# Reading an antibody interface, one mutant at a time

Our target is a DUF6984 domain-containing protein from the Rhizobium/Agrobacterium group.

Here is its sequence: MSQAWRDLTNSERQLIELLLAKEFPGAHALRSQLETAKVSAIDAEGSLQFRVSGALANVQQRVPTEGYYFDTEGVDYRPAVNVLLHVVEGKLHELEVYKDDGSAIETSLNAVDISRFHLP

And here is our starting antibody Fv, each chain numbered sequentially, with H: marking heavy-chain residues, L: light-chain residues and no prefix the target's: VH: QVQLQESGPGLVKPSQTLSLTCSFSGFSLSKRSIGVGWIRQPSGKGLEWLAHIFGDDDKYYNPSLKSRLTISKDTSKNQVSLKITSVTAADTAVYFCARAQRSSNKFLSWGQGTLVTVSS VL: DIQMTQSTSSLSASVGDRVTITCRASQSIGNYLNWYQQKPGKAVKLLIYWASRLYSGVPSRFSGSGSGTDYTLTISSLQQEDFATYFCQQGYSNSLTFGQGTKLEIK

Predicted complex (target, then binder):
Amino acid sequence: MSQAWRDLTNSERQLIELLLAKEFPGAHALRSQLETAKVSAIDAEGSLQFRVSGALANVQQRVPTEGYYFDTEGVDYRPAVNVLLHVVEGKLHELEVYKDDGSAIETSLNAVDISRFHLP
Amino acid sequence: QVQLQESGPGLVKPSQTLSLTCSFSGFSLSKRSIGVGWIRQPSGKGLEWLAHIFGDDDKYYNPSLKSRLTISKDTSKNQVSLKITSVTAADTAVYFCARAQRSSNKFLSWGQGTLVTVSS
Amino acid sequence: DIQMTQSTSSLSASVGDRVTITCRASQSIGNYLNWYQQKPGKAVKLLIYWASRLYSGVPSRFSGSGSGTDYTLTISSLQQEDFATYFCQQGYSNSLTFGQGTKLEIK
């Protein structure tokens, strides 16, 4: 399902900025692309397709642009919601969201406190 | 709910092509970070990763076997196939398919495995 | 390829023991280290990812630690159902490799 192109929400922007906070080759170009980025929701989990402009990032291999959060309260036994930022041909391409066990996400990315987000 | 099942020929003659199919349910290969991988285990031996494929058709092969391996998917049938050409007795093993995730490059849910014997 | 070495191929232990299984990588793997449990006749199960992160459904007596090249899996109080073979696997490179396995046997 495709939706209209829009600006990132504050929560989405904060999360993506956190994912891009570490230094790695191409990080500066990706952060610059984020400044003018438009997104469109592509699934019920909250995954986003990007449309960006600006200089291409010189990324050579897998970049450290992933993290996770727990969408339910509880003890250690619970599936994580994973969030991955995909870069294709030097451009921000997709923020992919999926839960470990494929079950429905109970607290969306836009509702979770950013302080509960974990980086590997 | 996630289930994977391997099917294969049981017995293959040397020099032939081994064809394996993984049929799965409870998830789809629509996400870039969700995939299916193949791992094998010769009798009494350890695990050897062969290949995996993700929902965006991105494919990874064990470099020592790459020239003999072809992985493909049929998203409409929820199937992933692996072909191994020019088989020898060294290819005798139990073959597993498993749900793969890009995050941490892990294999979550595994099938029960199917034995393939290469014998003349 | 990144070689993963489990120097101990088999361990004997009793129910209630604390057990440690080790895994060494031939180069630093940035905590891209997963642990699996295999029992005869059963599907392989993921236990730990990111070196120390417990997978959903895995009992809290399992824990992982380590960094760089040296990693451990610990079972704090061994249970009857924990007798199995344990494999480490690196996910750092796109050429995935497993350790040889450590078989945990009842004493």

Every structure and binding effect we discuss is computed rather than measured.

## 1. H:K31Y and H:S33I

We begin with H:K31Y and H:S33I, and this mutant's predicted affinity sinks below the baseline, our best design so far. In CDR-H1, H:K31 forms salt bridges with D43 and E45, while H:S33 hydrogen-bonds to E96 and rests against Y98. The mutant cannot be placed confidently. Both mutations remove partners for acidic side chains, so either could be responsible.

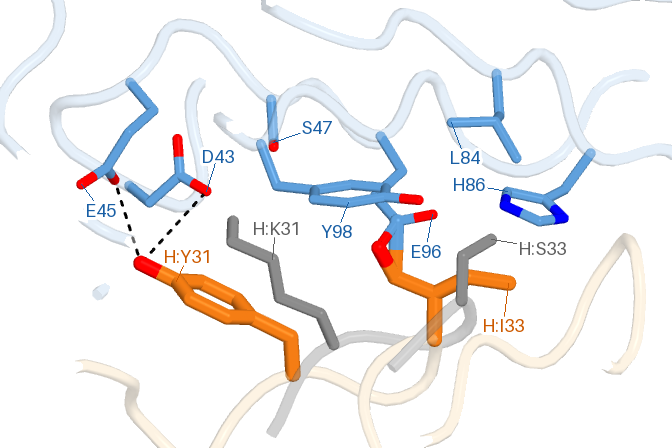
H:K31Y and H:S33I, with old side chains in gray, new ones in orange and target residues, including D43, E45, E96 and Y98, in blue. Here and below, any dashes link polar atoms that lie close in one sampled model; a bond that most other predictions lack is treated as absent in the text.

## 2. H:R32T

With H:R32T in place, predicted binding is weaker than for the baseline. This CDR-H1 arginine lies against H86, hydrogen-bonds to H93 and forms a salt bridge with E94. We have no reliable structure for threonine, but it presumably lacks both the reach and the charge for that job.

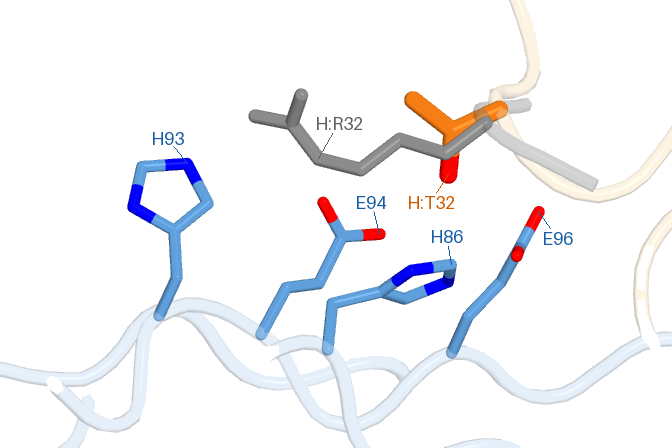
H:R32T, overlaid on the baseline's pose, near H86, H93, E94 and E96.

## 3. H:R32A and H:S33E

In our computational screen, H:R32A with H:S33E is predicted to weaken binding greatly. The mutant's position is uncertain, so we reason from chemistry. Alanine cannot keep the salt bridge to E94, and glutamate puts a negative charge where serine bonds to the acidic E96. Both could contribute.

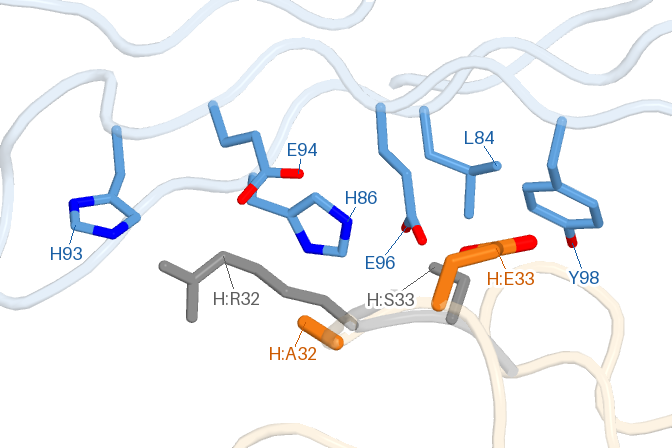
H:R32A and H:S33E, overlaid on the baseline's pose, near H86, E94, E96 and Y98.

## 4. L:R53Q

In this model, L:R53Q appears to leave the antibody better at binding the target. We are now in CDR-L2, where arginine lies against Y68 and F70. Glutamine keeps both contacts and adds a hydrogen bond to Y68, suggesting that a neutral amide suits this aromatic patch. Over in CDR-H3, H:R102 gains contact with L84 and H:S103 bonds to N82. This mutant becomes our baseline.

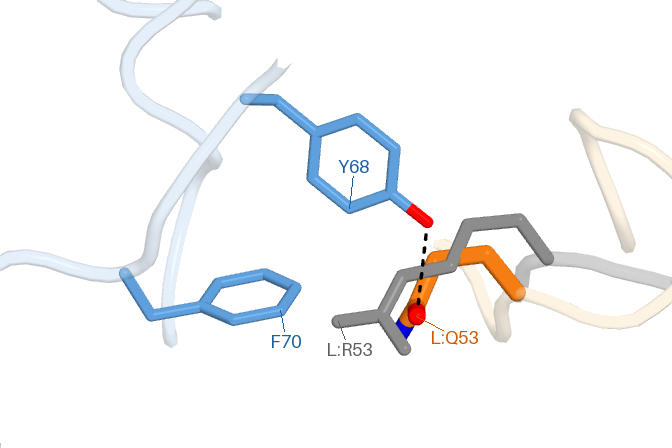
L:R53Q beside the target's Y68 and F70.

## 5. H:R32S and H:S103F

Next come H:R32S and H:S103F, and computed affinity falls far below the baseline. Serine cannot reproduce the salt bridge from H:R32 to E94, and a phenyl ring cannot make the hydrogen bonds from H:S103 to E66 and N82. No dependable pose emerges, and we cannot divide the cost between the mutations.

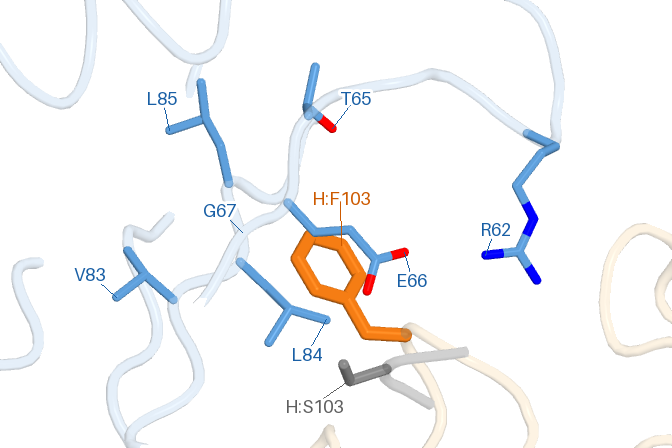
H:S103F, overlaid on the baseline's pose, near R62, E66 and L84.

## 6. H:N105Y and L:Y32K

With H:N105Y and L:Y32K in place, modelled binding is much weaker than for the baseline. Beforehand, L:Y32 in CDR-L1 leans on R62, which H:N105 in CDR-H3 just grazes. Afterward, the lysine only brushes V63 and the new tyrosine finds no lasting partner. H:R102 also loses L84, and H:S103 loses N82, so the pair may unsettle CDR-H3.

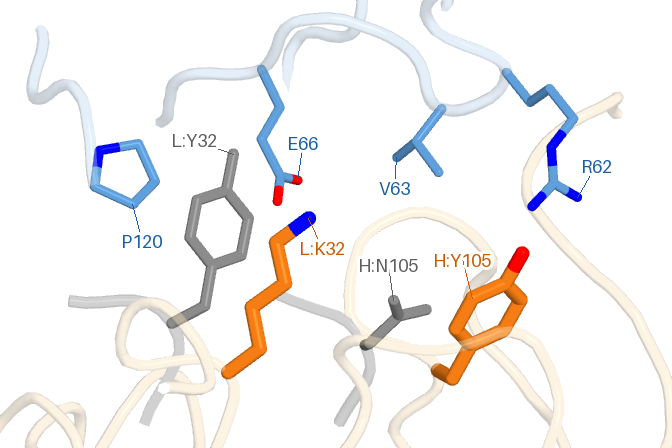
H:N105Y and L:Y32K with R62, V63, E66 and P120.

## 7. H:R32Y

Our screen predicts that H:R32Y sharply weakens binding. You might imagine a ring replacing arginine against H86, but the model finds no convincing placement. Tyrosine is large and threonine small, and both fare poorly, which points toward the charge pairing with E94 as the missing ingredient.

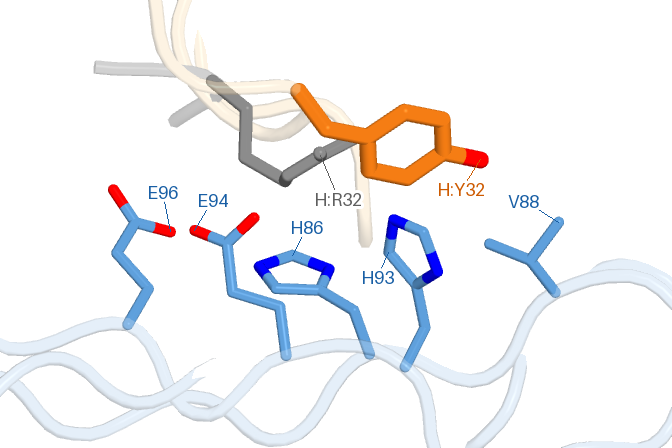
H:R32Y among H86, V88, H93, E94 and E96.

## 8. L:S56G

In this model, L:S56G appears to make the antibody a poorer binder. The CDR-L2 serine sits against Y77 and P79 and hydrogen-bonds to the backbone of R78. Glycine keeps only a glancing contact with Y77. L:Y49 gains a hydrogen bond to D100, but that apparently cannot repay the lost hold on the target's loop.

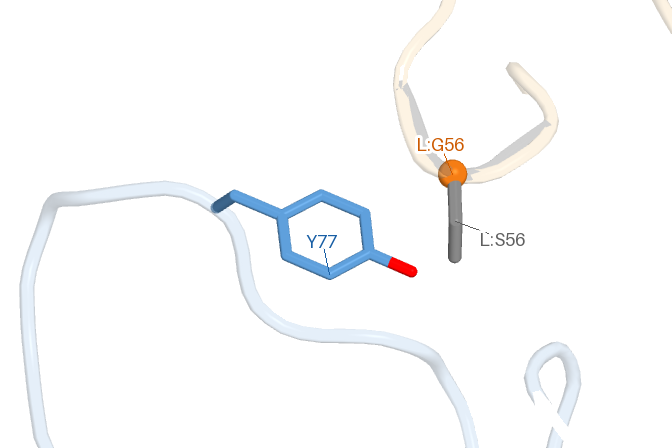
L:S56G beside Y77, with the baseline overlaid on the mutant's pose.

## 9. H:S33D

The H:S33D mutant's expected affinity drops far below the baseline. Serine's hydroxyl can donate a hydrogen bond to E96, whereas aspartate offers that carboxylate another negative charge. Repulsion is plausible, though we have no trustworthy pose to check it against.

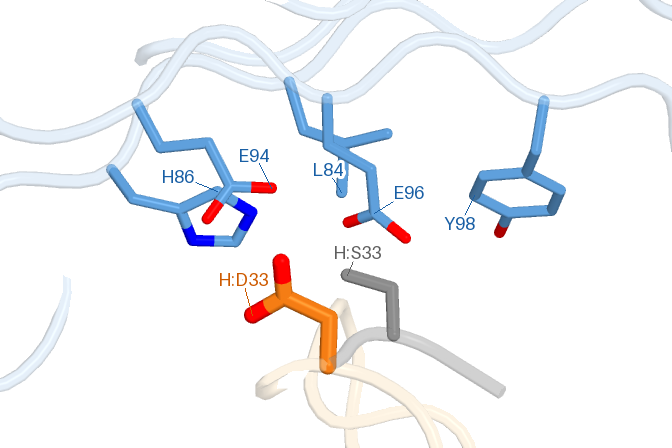
H:S33D near H86, E94, E96 and Y98.

## 10. H:S33W

With H:S33W in place, computed binding is far weaker than for the baseline. Again the placement is uncertain. Tryptophan is neutral, so repulsion cannot be the whole story here. Every replacement we have seen is larger than serine and lacks its hydroxyl, suggesting that the space by E96 and Y98 calls for a small hydrogen-bond donor.

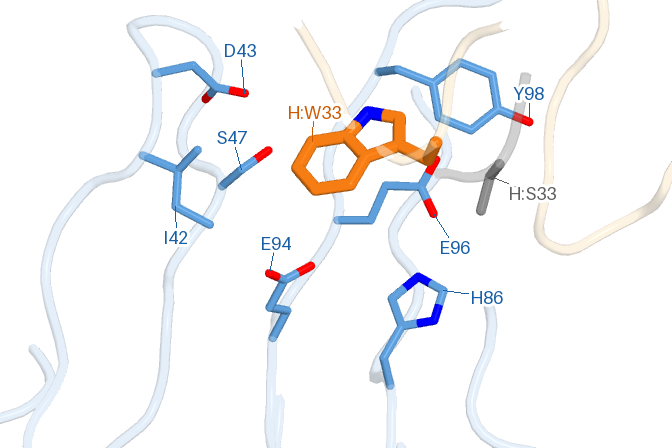
H:S33W with target residues including D43, E96 and Y98.

## 11. H:S104A

In our screen, H:S104A is predicted to strengthen binding. This CDR-H3 residue only skims E66, whether it is serine or alanine, so the contacts do not explain why dropping the hydroxyl helps. We carry H:S104A forward alongside L:R53Q.

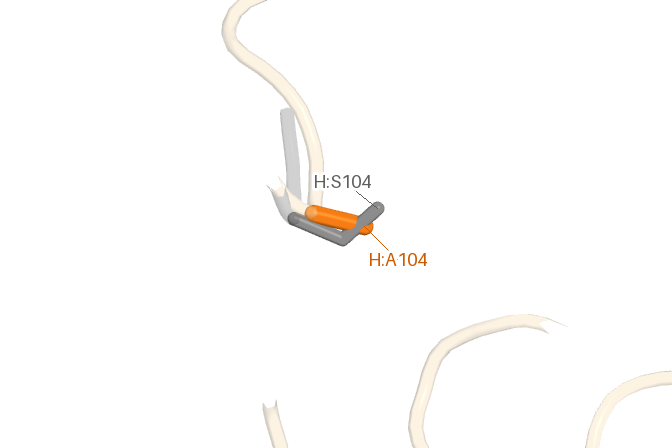
H:S104A, with no target residue near enough to draw.

## 12. L:Q53R

In this model, the reversal L:Q53R appears to leave the antibody much worse at binding. Arginine still lies against Y68 and F70, but the hydrogen bond to Y68 disappears, as does the one from L:S56 to the R78 backbone. New contacts of H:S103 with L84 and L:L54 with Y77 evidently fail to compensate. Glutamine may help seat CDR-L2 as a whole.

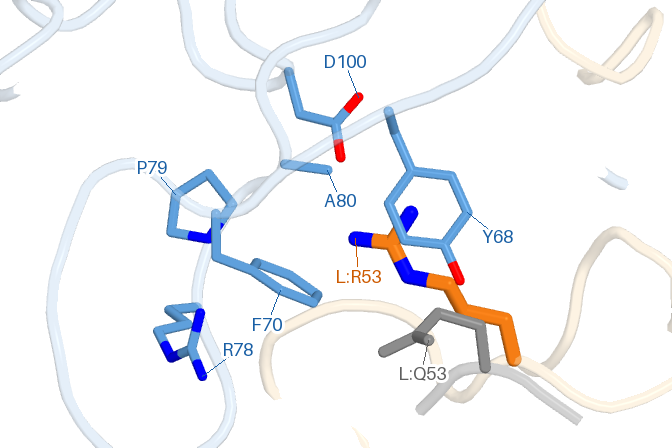
L:Q53R near Y68, F70, R78 and P79.

## 13. H:A104R

For H:A104R, predicted affinity ends up far below the baseline. Alanine only grazes E66, and you might expect arginine to reach it with a salt bridge. Yet the model cannot settle on a pose. With alanine ahead of serine and far ahead of arginine, this position may simply have little room.

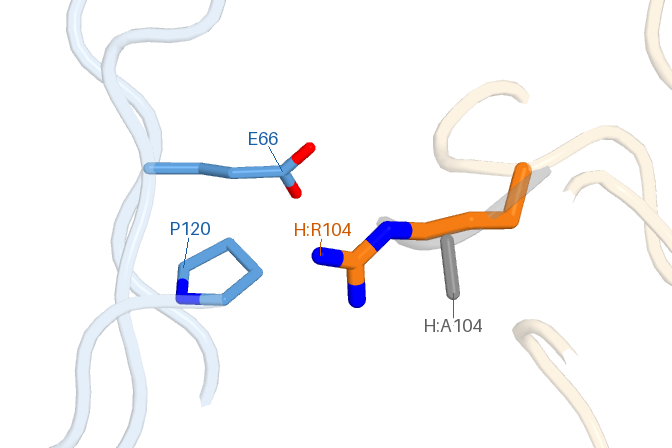
H:A104R beside E66 and P120.

## 14. H:F54Y and L:Q53R

With H:F54Y and L:Q53R together, binding is expected to be much weaker than for the baseline. Neither ring at the CDR-H2 position engages the target steadily. L:R53 trades glutamine's bond to Y68 for one to the R78 backbone, which L:S56 loses, and H:L108 comes away from D100. Since L:Q53R alone is already very costly, we learn little about H:F54Y.

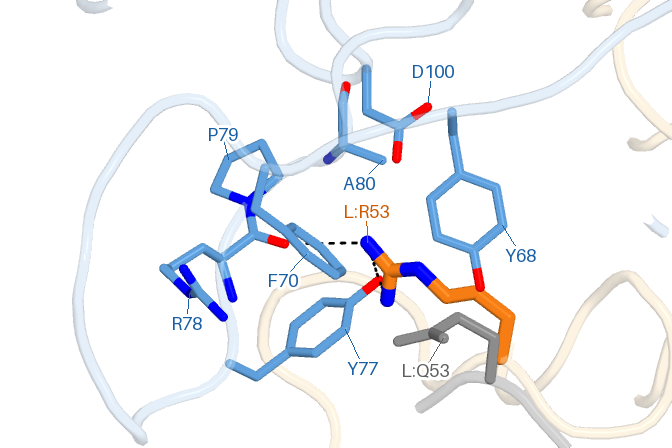
L:Q53R with Y68, F70, Y77, R78 and D100.

## 15. L:Q53R and L:S56G

Our screen predicts that L:Q53R with L:S56G weakens binding substantially. Glycine loses the bond to the R78 backbone and scarcely reaches Y77, while H:L108 loses D100. Notice that arginine does hydrogen-bond to Y68 here, so that bond alone seems insufficient. Each mutation is unfavorable separately, and combining them brings no rescue.

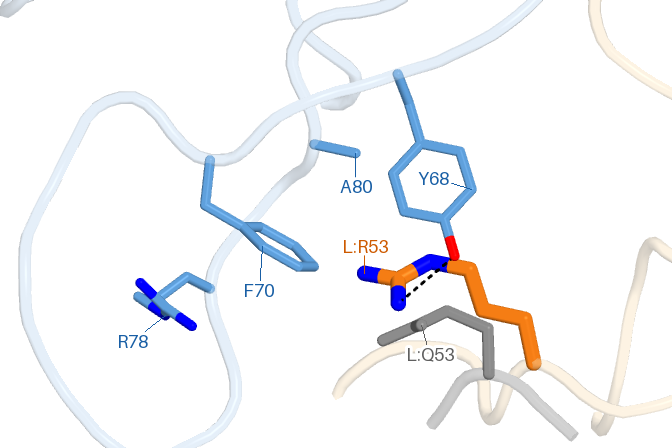
L:Q53R near Y68, F70, R78 and A80.

## 16. H:Q101T and L:Y32N

In this model, H:Q101T with L:Y32N appears to make the antibody a better binder. In CDR-H3, threonine stays against Y98 but gives up glutamine's hydrogen bond to the D100 backbone. In CDR-L1, tyrosine's bond to E66 goes, and asparagine makes no stable contact. Those losses do not explain the gain, and we cannot credit either mutation alone. Both join the baseline.

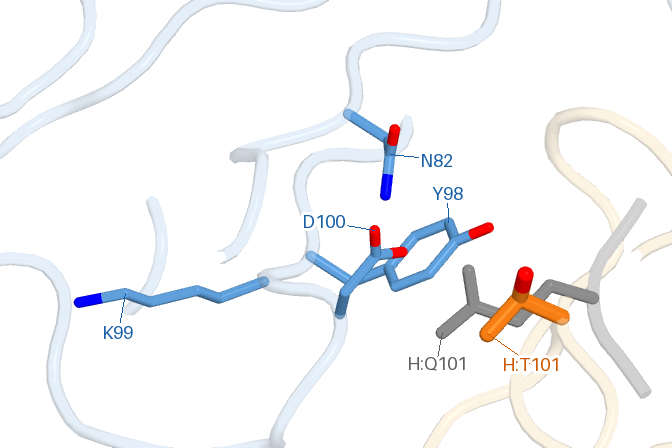
H:Q101T beside N82, Y98, K99 and D100.

## 17. L:Y49V

The L:Y49V mutant's modelled affinity falls below the baseline. This framework tyrosine lightly touches F70 and A80, while valine has no consistent target contact. The ring may fill space at the interface or support neighboring CDR-L2. We keep the tyrosine.

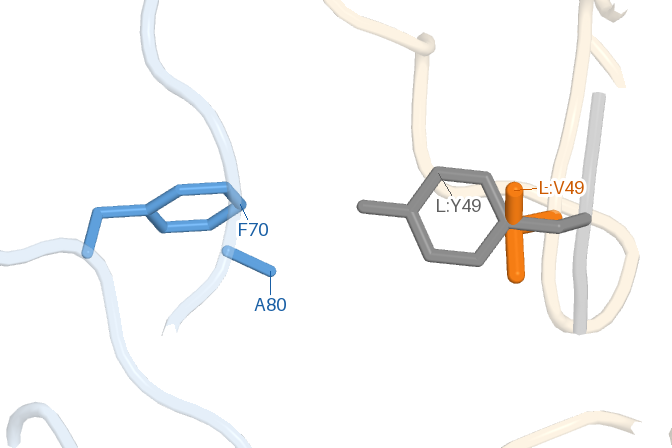
L:Y49V near F70 and A80.

## What this target wants

Our best design overall carries H:Q101T, H:S104A, L:Y32N and L:R53Q. It is predicted to bind far better than the start, with moderate confidence in the modelled interface.

Here is its sequence: VH: QVQLQESGPGLVKPSQTLSLTCSFSGFSLSKRSIGVGWIRQPSGKGLEWLAHIFGDDDKYYNPSLKSRLTISKDTSKNQVSLKITSVTAADTAVYFCARATRSANKFLSWGQGTLVTVSS VL: DIQMTQSTSSLSASVGDRVTITCRASQSIGNNLNWYQQKPGKAVKLLIYWASQLYSGVPSRFSGSGSGTDYTLTISSLQQEDFATYFCQQGYSNSLTFGQGTKLEIK

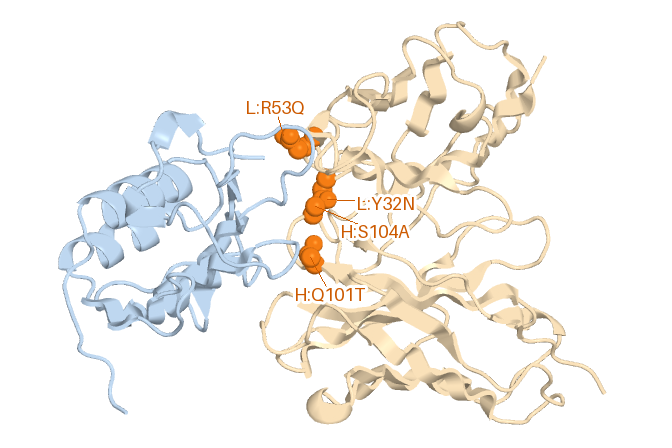
The whole final complex, with the target in pale blue, the antibody in pale orange and side chains that differ from the start as orange spheres.

So what do the predictions favor? Facing the target's acidic patch, they favor a long, positive H:R32 for E94 and the small hydroxyl of H:S33 for E96. H:K31 pairs with D43 and E45, although we never see it changed alone.

In CDR-H3, they favor a small alanine at H:104. The best model also has H:T101 against Y98, H:R102 against L84, a polar H:S103 bonding to E66, N82 and Y98, and H:K106 paired with D100, though their separate contributions remain untested.

On the light chain, where L:W50 lies against E66, Y68 and P120, they favor a neutral L:Q53 on Y68 and F70, the L:S56 hydroxyl for the R78 backbone, and tyrosine over valine at L:49.

And they steer us away from removing the charge at H:32, putting acid or bulk at H:33, placing arginine at H:104 or L:53, and trimming L:56 to glycine.